Biochemist: The target is a type IV toxin-antitoxin system AbiEi family antitoxin domain-containing protein from Paenarthrobacter.

Target sequence: MDLTQFLRSRLGAARTADLKRAGFSERTLASALSNGVITRLQRGVYVTKGADPDVVTAFRANGRLTCISAARFYGLWVLREPETLHLSCGNGLPKPRVVDHACMTHPPHPYLPVAGVADVLMHALRCRPELESLVMVQSAVSQALLSPDYLTSKLPGPRNGRARTVVGLVLPRAD

Starting binder: MKRFRRMKSEVEDLMKEFEEKHDTKDAPRHARNFDRAYEKLEDSDDARRNRRRMEDFIREAINLIDFIQELLKRRKKR

Structural biologist: Every structure and outcome here is a computed prediction, with no experimental check.

Biochemist: What happens when the binder's Glu55 goes to Thr and Lys76 to Arg?

Structural biologist: Predicted binding is about the same, so the starting design remains our reference, the best so far. Glu55, in the binder's third helix, rests against the target's Leu171, which Thr only grazes. Lys76, in a loop, just brushes the target's Glu81, and Arg finds no lasting partner. Neither original contact seems essential.

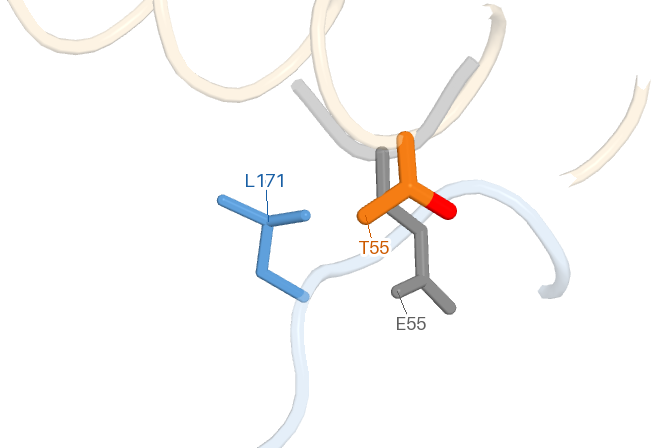
Glu55 to Thr beside Leu171, with the old side chain gray, the new one orange and target residues blue. Each close-up shows one of several predicted models, with close polar atoms joined by dashes; some don't hold up in repeat predictions, and the text doesn't count them.

Biochemist: And Glu10 to Met with Val11 to Ala, in the first helix?

Structural biologist: Predicted binding is much weaker, and the mutant cannot be placed reliably. Both original residues touch the target's Leu131, and Glu10 also hydrogen-bonds to its backbone. Met cannot replace that bond and Ala offers less nonpolar surface, so either swap could be responsible.

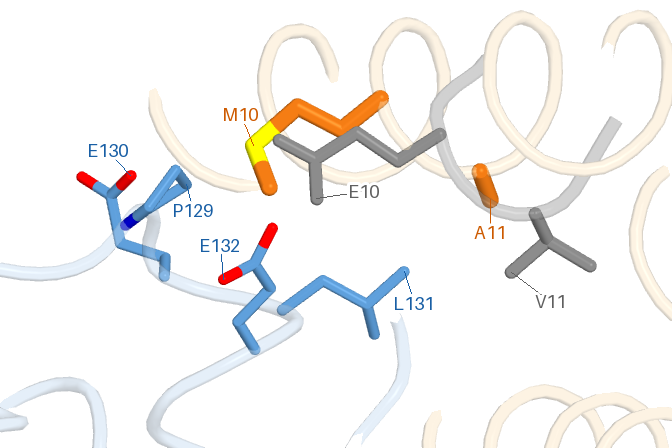
Glu10 to Met and Val11 to Ala near the target's Pro129, Glu130, Leu131 and Glu132.

Biochemist: What about Glu10 to Asp and Asp66 to Glu?

Structural biologist: These leave predicted binding essentially unchanged. Asp10 still meets the target's Leu131, without the hydrogen bond, and Glu66 keeps the contact with its Trp77. The binder's Ile65 gains Val135, while Arg6 loses its salt bridge to Glu130 and Leu14 leaves Arg80. Both bonds appear dispensable here.

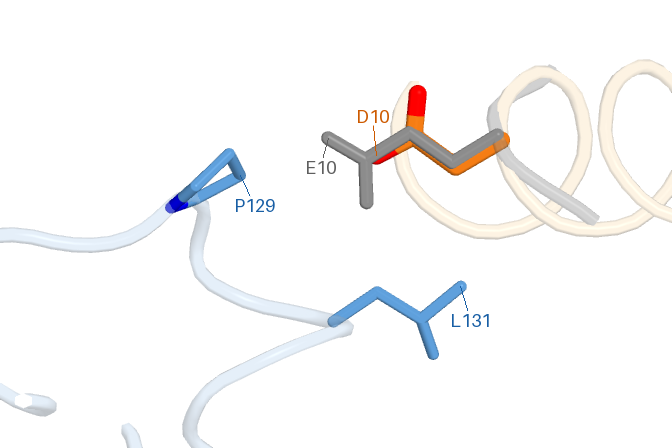
Glu10 to Asp beside the target's Pro129 and Leu131.

Biochemist: How does Glu55 to Ile fare with Gln69 to Trp?

Structural biologist: That mutant has weaker predicted binding. Ile55 hardly reaches the target's Leu171. Gln69, in the third helix, hydrogen-bonds to the backbone of the target's Val78, whereas Trp just lies against Trp77 and Val78. The binder's Met7 also loses Glu130. Added bulk may be a poor trade for that bond, though the swaps aren't separated.

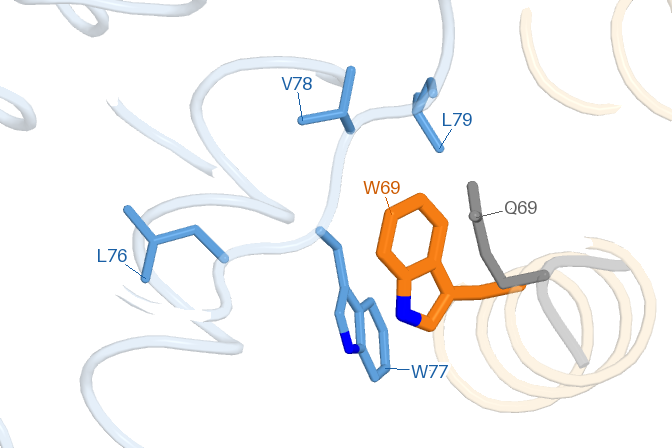
Gln69 to Trp beside the target's Leu76, Trp77, Val78 and Leu79.

Biochemist: Suppose Glu55 to Ile comes with Ile65 to Met instead.

Structural biologist: Then predicted binding is far weaker, with no dependable pose. In the reference, Ile65 sits against the target's Trp77, Leu79 and Leu131. Since Ile55 also appears in the previous, milder result, I suspect Met65, whose long, flexible chain may fit this patch poorly.

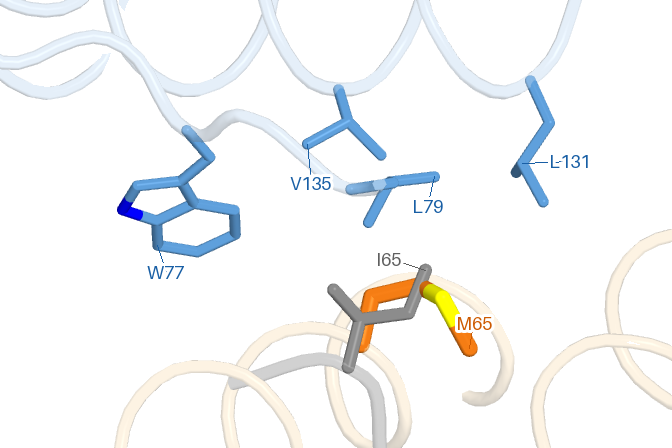
Ile65 to Met among the target's Trp77, Leu79, Leu131 and Val135.

Biochemist: And Arg6 to His with Ile65 to Val?

Structural biologist: The prediction is weaker binding. His6, in the first helix, loses the salt bridge to the target's Glu130 and has no steady partner. Val65 keeps Trp77 and Leu79 but exchanges Leu131 for Val135. An earlier mutant loses that bridge harmlessly, which hints that the smaller side chain at 65 contributes.

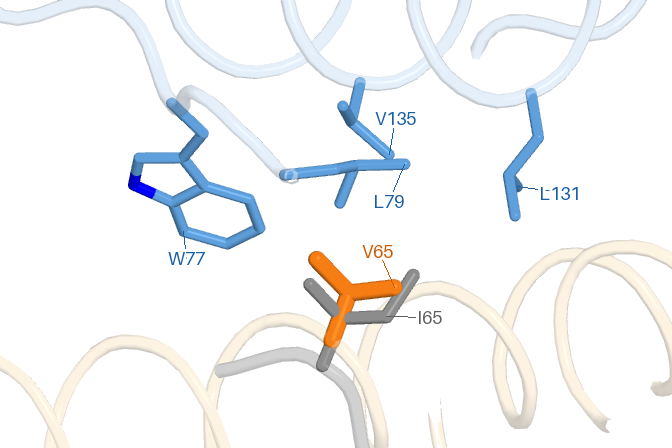
Ile65 to Val among the target's Trp77, Leu79, Leu131 and Val135.

Biochemist: What do Met7 to Asp and Ile62 to Glu do?

Structural biologist: They make predicted binding much weaker, and the placement becomes uncertain. Met7, in the first helix, lies against the target's Glu130, Leu134 and Leu169, and Ile62, in the third, against Trp77 and Gln138. Burying carboxylates on this largely nonpolar surface is probably costly, and Glu130 could repel Asp7.

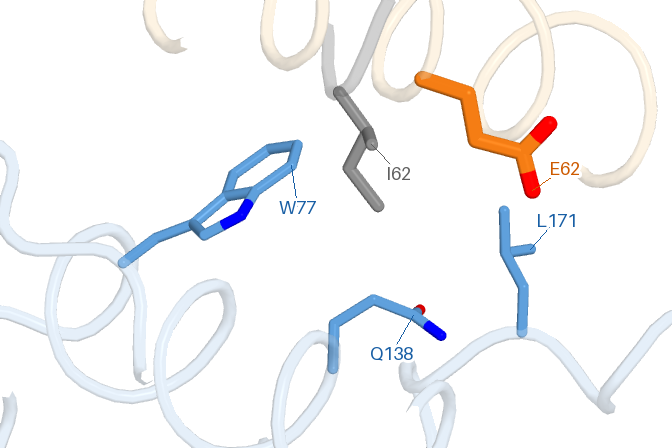
Ile62 to Glu, laid onto the reference's pose, near the target's Trp77, Gln138 and Leu171.

Biochemist: Further along the first helix, what about Leu14 to Asp and Glu17 to Leu?

Structural biologist: Binding is predicted to be far weaker, and no trustworthy complex emerges. Leu14 contacts the target's Leu79 and Arg80, while Glu17 forms a salt bridge with Arg80. The swaps put a charge beside the leucine and remove the arginine's partner, and either mismatch could matter.

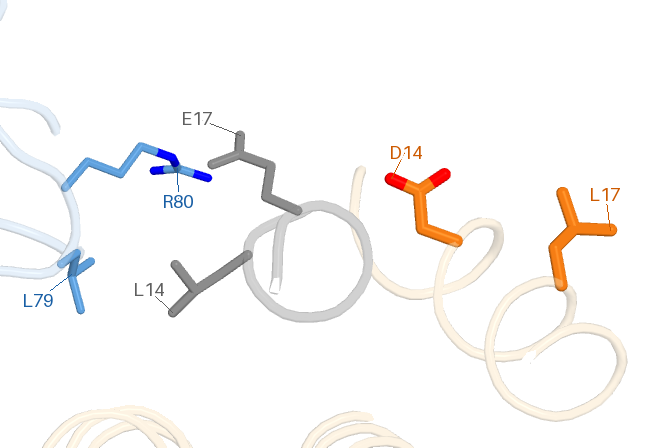
Leu14 to Asp and Glu17 to Leu, laid onto the reference's pose, beside the target's Leu79 and Arg80.

Biochemist: What if Arg6 and Glu10 both go to Leu?

Structural biologist: Predicted binding comes out much weaker, without a credible arrangement. Leu can supply neither Arg6's salt bridge to the target's Glu130 nor Glu10's hydrogen bond to Leu131. The Asp10 mutant manages without both, so those losses alone don't explain it. Perhaps this spot needs polar side chains.

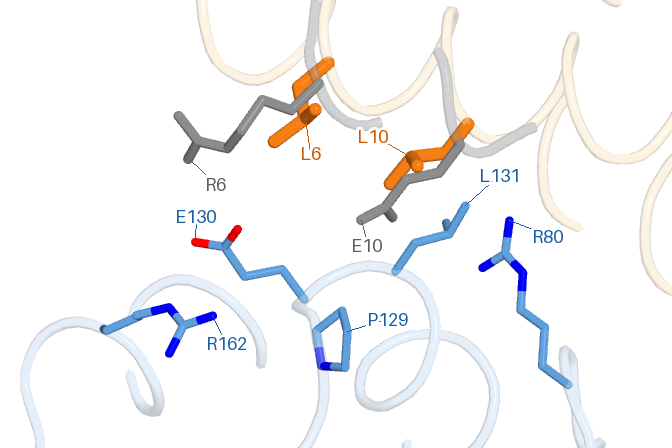
Glu10 to Leu and Arg6 to Leu near the target's Arg80, Pro129, Glu130, Leu131 and Arg162.

Biochemist: And Glu10 to Arg with Ile58 to Leu?

Structural biologist: Predicted binding is far weaker here too, and the pose is unresolved. Ile58, in the third helix, touches the target's Leu134 and Leu171, and Leu keeps its nonpolar character. Arg10 reverses the charge beside Leu131, making it the likelier cause. An acid may suit the backbone there, since amide NH groups can stabilize negative charge.

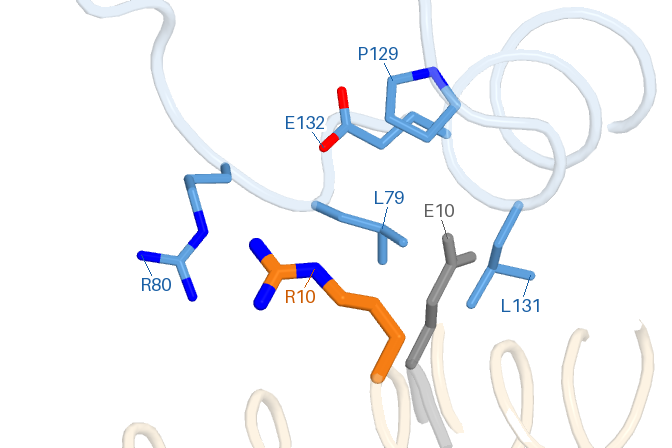
Glu10 to Arg near the target's Leu79, Arg80, Pro129, Leu131 and Glu132.

Biochemist: How about Arg6 to Asn and Met7 to His?

Structural biologist: Much weaker binding is predicted, with no convincing placement. Asn cannot form Arg6's salt bridge with the target's Glu130, and His brings a rigid, polar ring to where Met7 meets Leu134 and Leu169. Together with the Asp7 mutant, this suggests position 7 prefers a nonpolar chain.

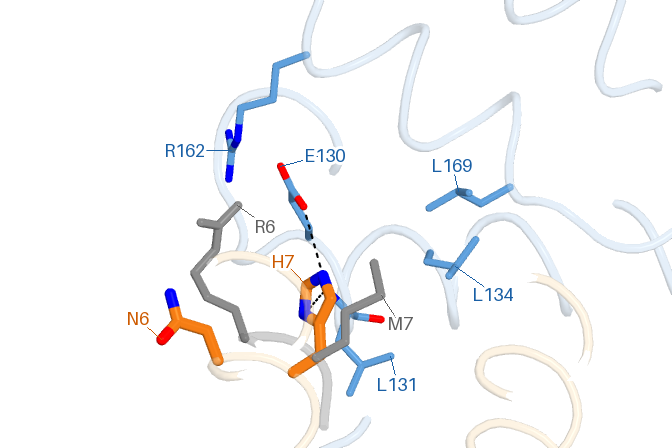
Met7 to His and Arg6 to Asn near the target's Glu130, Leu131, Leu134, Arg162 and Leu169.

Biochemist: What comes of Ile58 to Leu with Ile62 to Met?

Structural biologist: Predicted binding is stronger, and this mutant becomes the reference. Leu58 keeps the target's Leu171 and exchanges Leu134 for Leu169. Met62 keeps Trp77 and Gln138 and also reaches Val135. Elsewhere, the binder's Met7 gains Leu131, Ile65 gains Val135 and Gln69 gains Trp77, although Arg3 packs less against Glu130 and Thr165, and Arg6 loses its salt bridge. The pair seems to improve the nonpolar fit, which also casts more suspicion on Arg10 earlier.

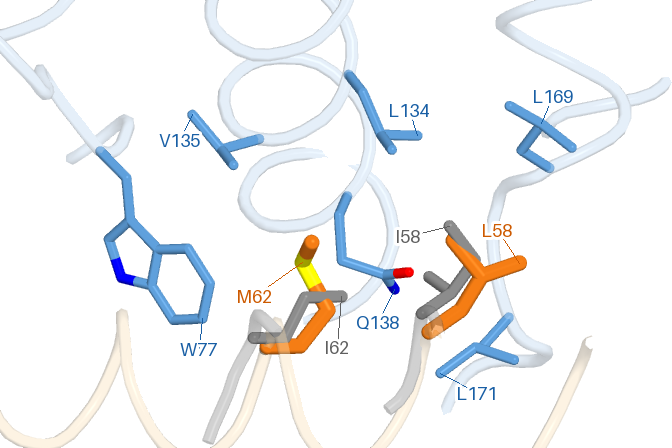
Ile62 to Met and Ile58 to Leu against the target's Trp77, Leu134, Val135, Gln138, Leu169 and Leu171.

Biochemist: On that reference, what about Val11 to Pro and Asp13 to Asn?

Structural biologist: The result is far weaker predicted binding and no reliable pose. Val11 contacts the target's Leu131, while Asp13 only skims Arg80. Proline lacks the backbone NH that a helix needs, so it plausibly distorts the first helix in the middle of the interface.

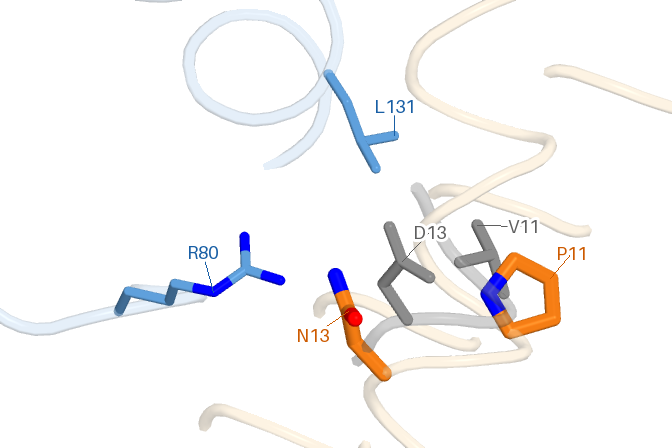
Val11 to Pro and Asp13 to Asn, laid onto the reference's pose, near the target's Arg80 and Leu131.

Biochemist: And Leu14 to Val with Asp66 to Gln?

Structural biologist: This pair gives stronger predicted binding and is carried forward as the reference. Val14 still meets the target's Leu79, Gln66 still meets Trp77, and the binder's Arg3 regains its packing against Glu130. Such similar contacts don't really explain the gain, though a neutral amide may be easier than an acid to seat beside tryptophan.

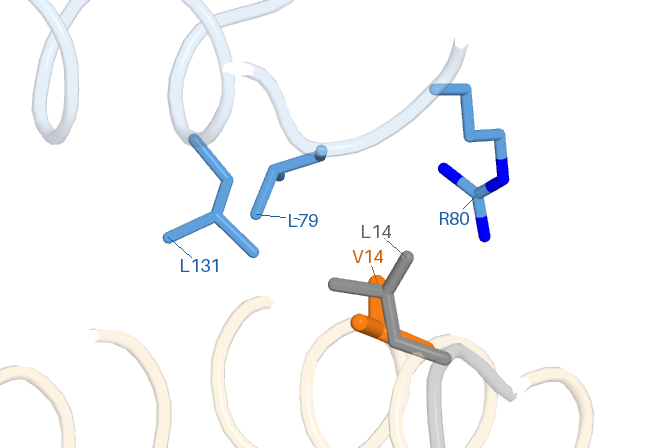
Leu14 to Val near the target's Leu79, Arg80 and Leu131.

Biochemist: What happens with Arg3 to Ile and Met7 to Leu?

Structural biologist: Predicted binding gets weaker, so the reference stays. Ile3, in the first helix, touches the target's Glu130 and Leu169 but gives up the salt bridge to Glu130. Leu7 keeps Leu131 and Leu134 and adds Glu130. The binder's Glu10 recovers its hydrogen bond but sits near the like-charged Glu130. Ile65 gains Leu131, while Val14, Arg59 and Met62 lose Leu79, Leu171 and Trp77, respectively. Both electrostatics and packing may suffer.

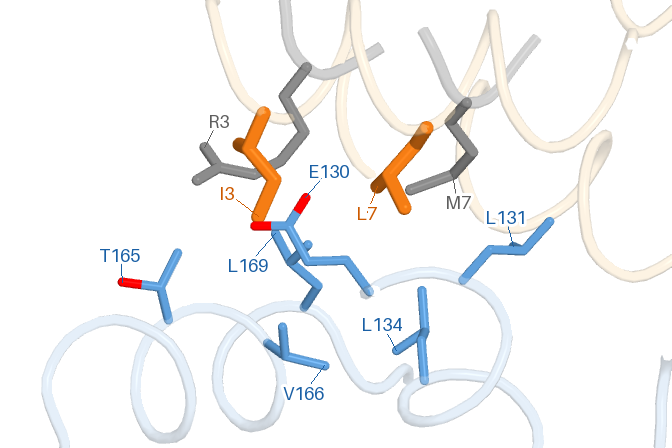
Met7 to Leu and Arg3 to Ile near the target's Glu130, Leu131, Leu134, Thr165, Val166 and Leu169.

Biochemist: Which design is best overall?

Structural biologist: The one carrying Leu14 to Val, Ile58 to Leu, Ile62 to Met and Asp66 to Gln. Its predicted binding is far stronger than the starting design's, and its interface is modelled confidently.

Final binder: MKRFRRMKSEVEDVMKEFEEKHDTKDAPRHARNFDRAYEKLEDSDDARRNRRRMEDFLREAMNLIQFIQELLKRRKKR

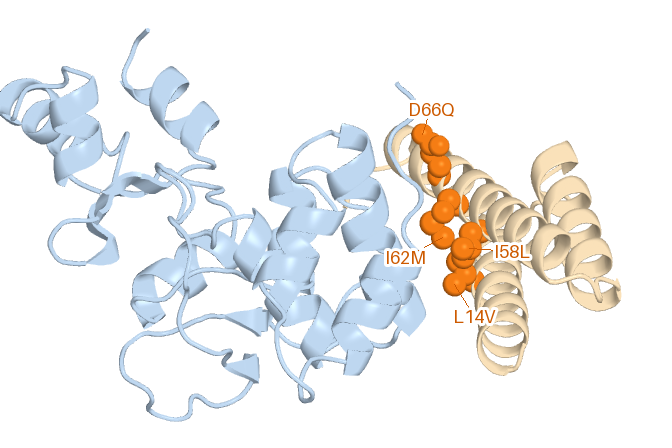
The final complex, with the target pale blue, the binder pale orange and the changed side chains as orange spheres.

Biochemist: So what does this target want from a binder?

Structural biologist: The predictions favor a nonpolar face built from the binder's first and third helices. Phe4, Met7, Val11 and Val14 cover the target's Leu169, Leu134, Leu131 and Leu79. Leu58 meets Leu169 and Leu171, Met62 spans Trp77, Leu134, Val135 and Gln138, and Ile65 lies against Trp77, Leu79 and Val135.

Around that face, they favor the binder's Arg3 pairing with Glu130, Glu17 pairing with Arg80, an acid at 10 beside Leu131, Gln66 against Trp77, and Gln69 bonding to the Val78 backbone.

They disfavor charged or polar residues at 7, 14 and 62, proline at 11, nonpolar or positive residues at 10, Met or Val at 65, and Trp at 69. Because the swaps all come in pairs, each single-position preference remains an inference.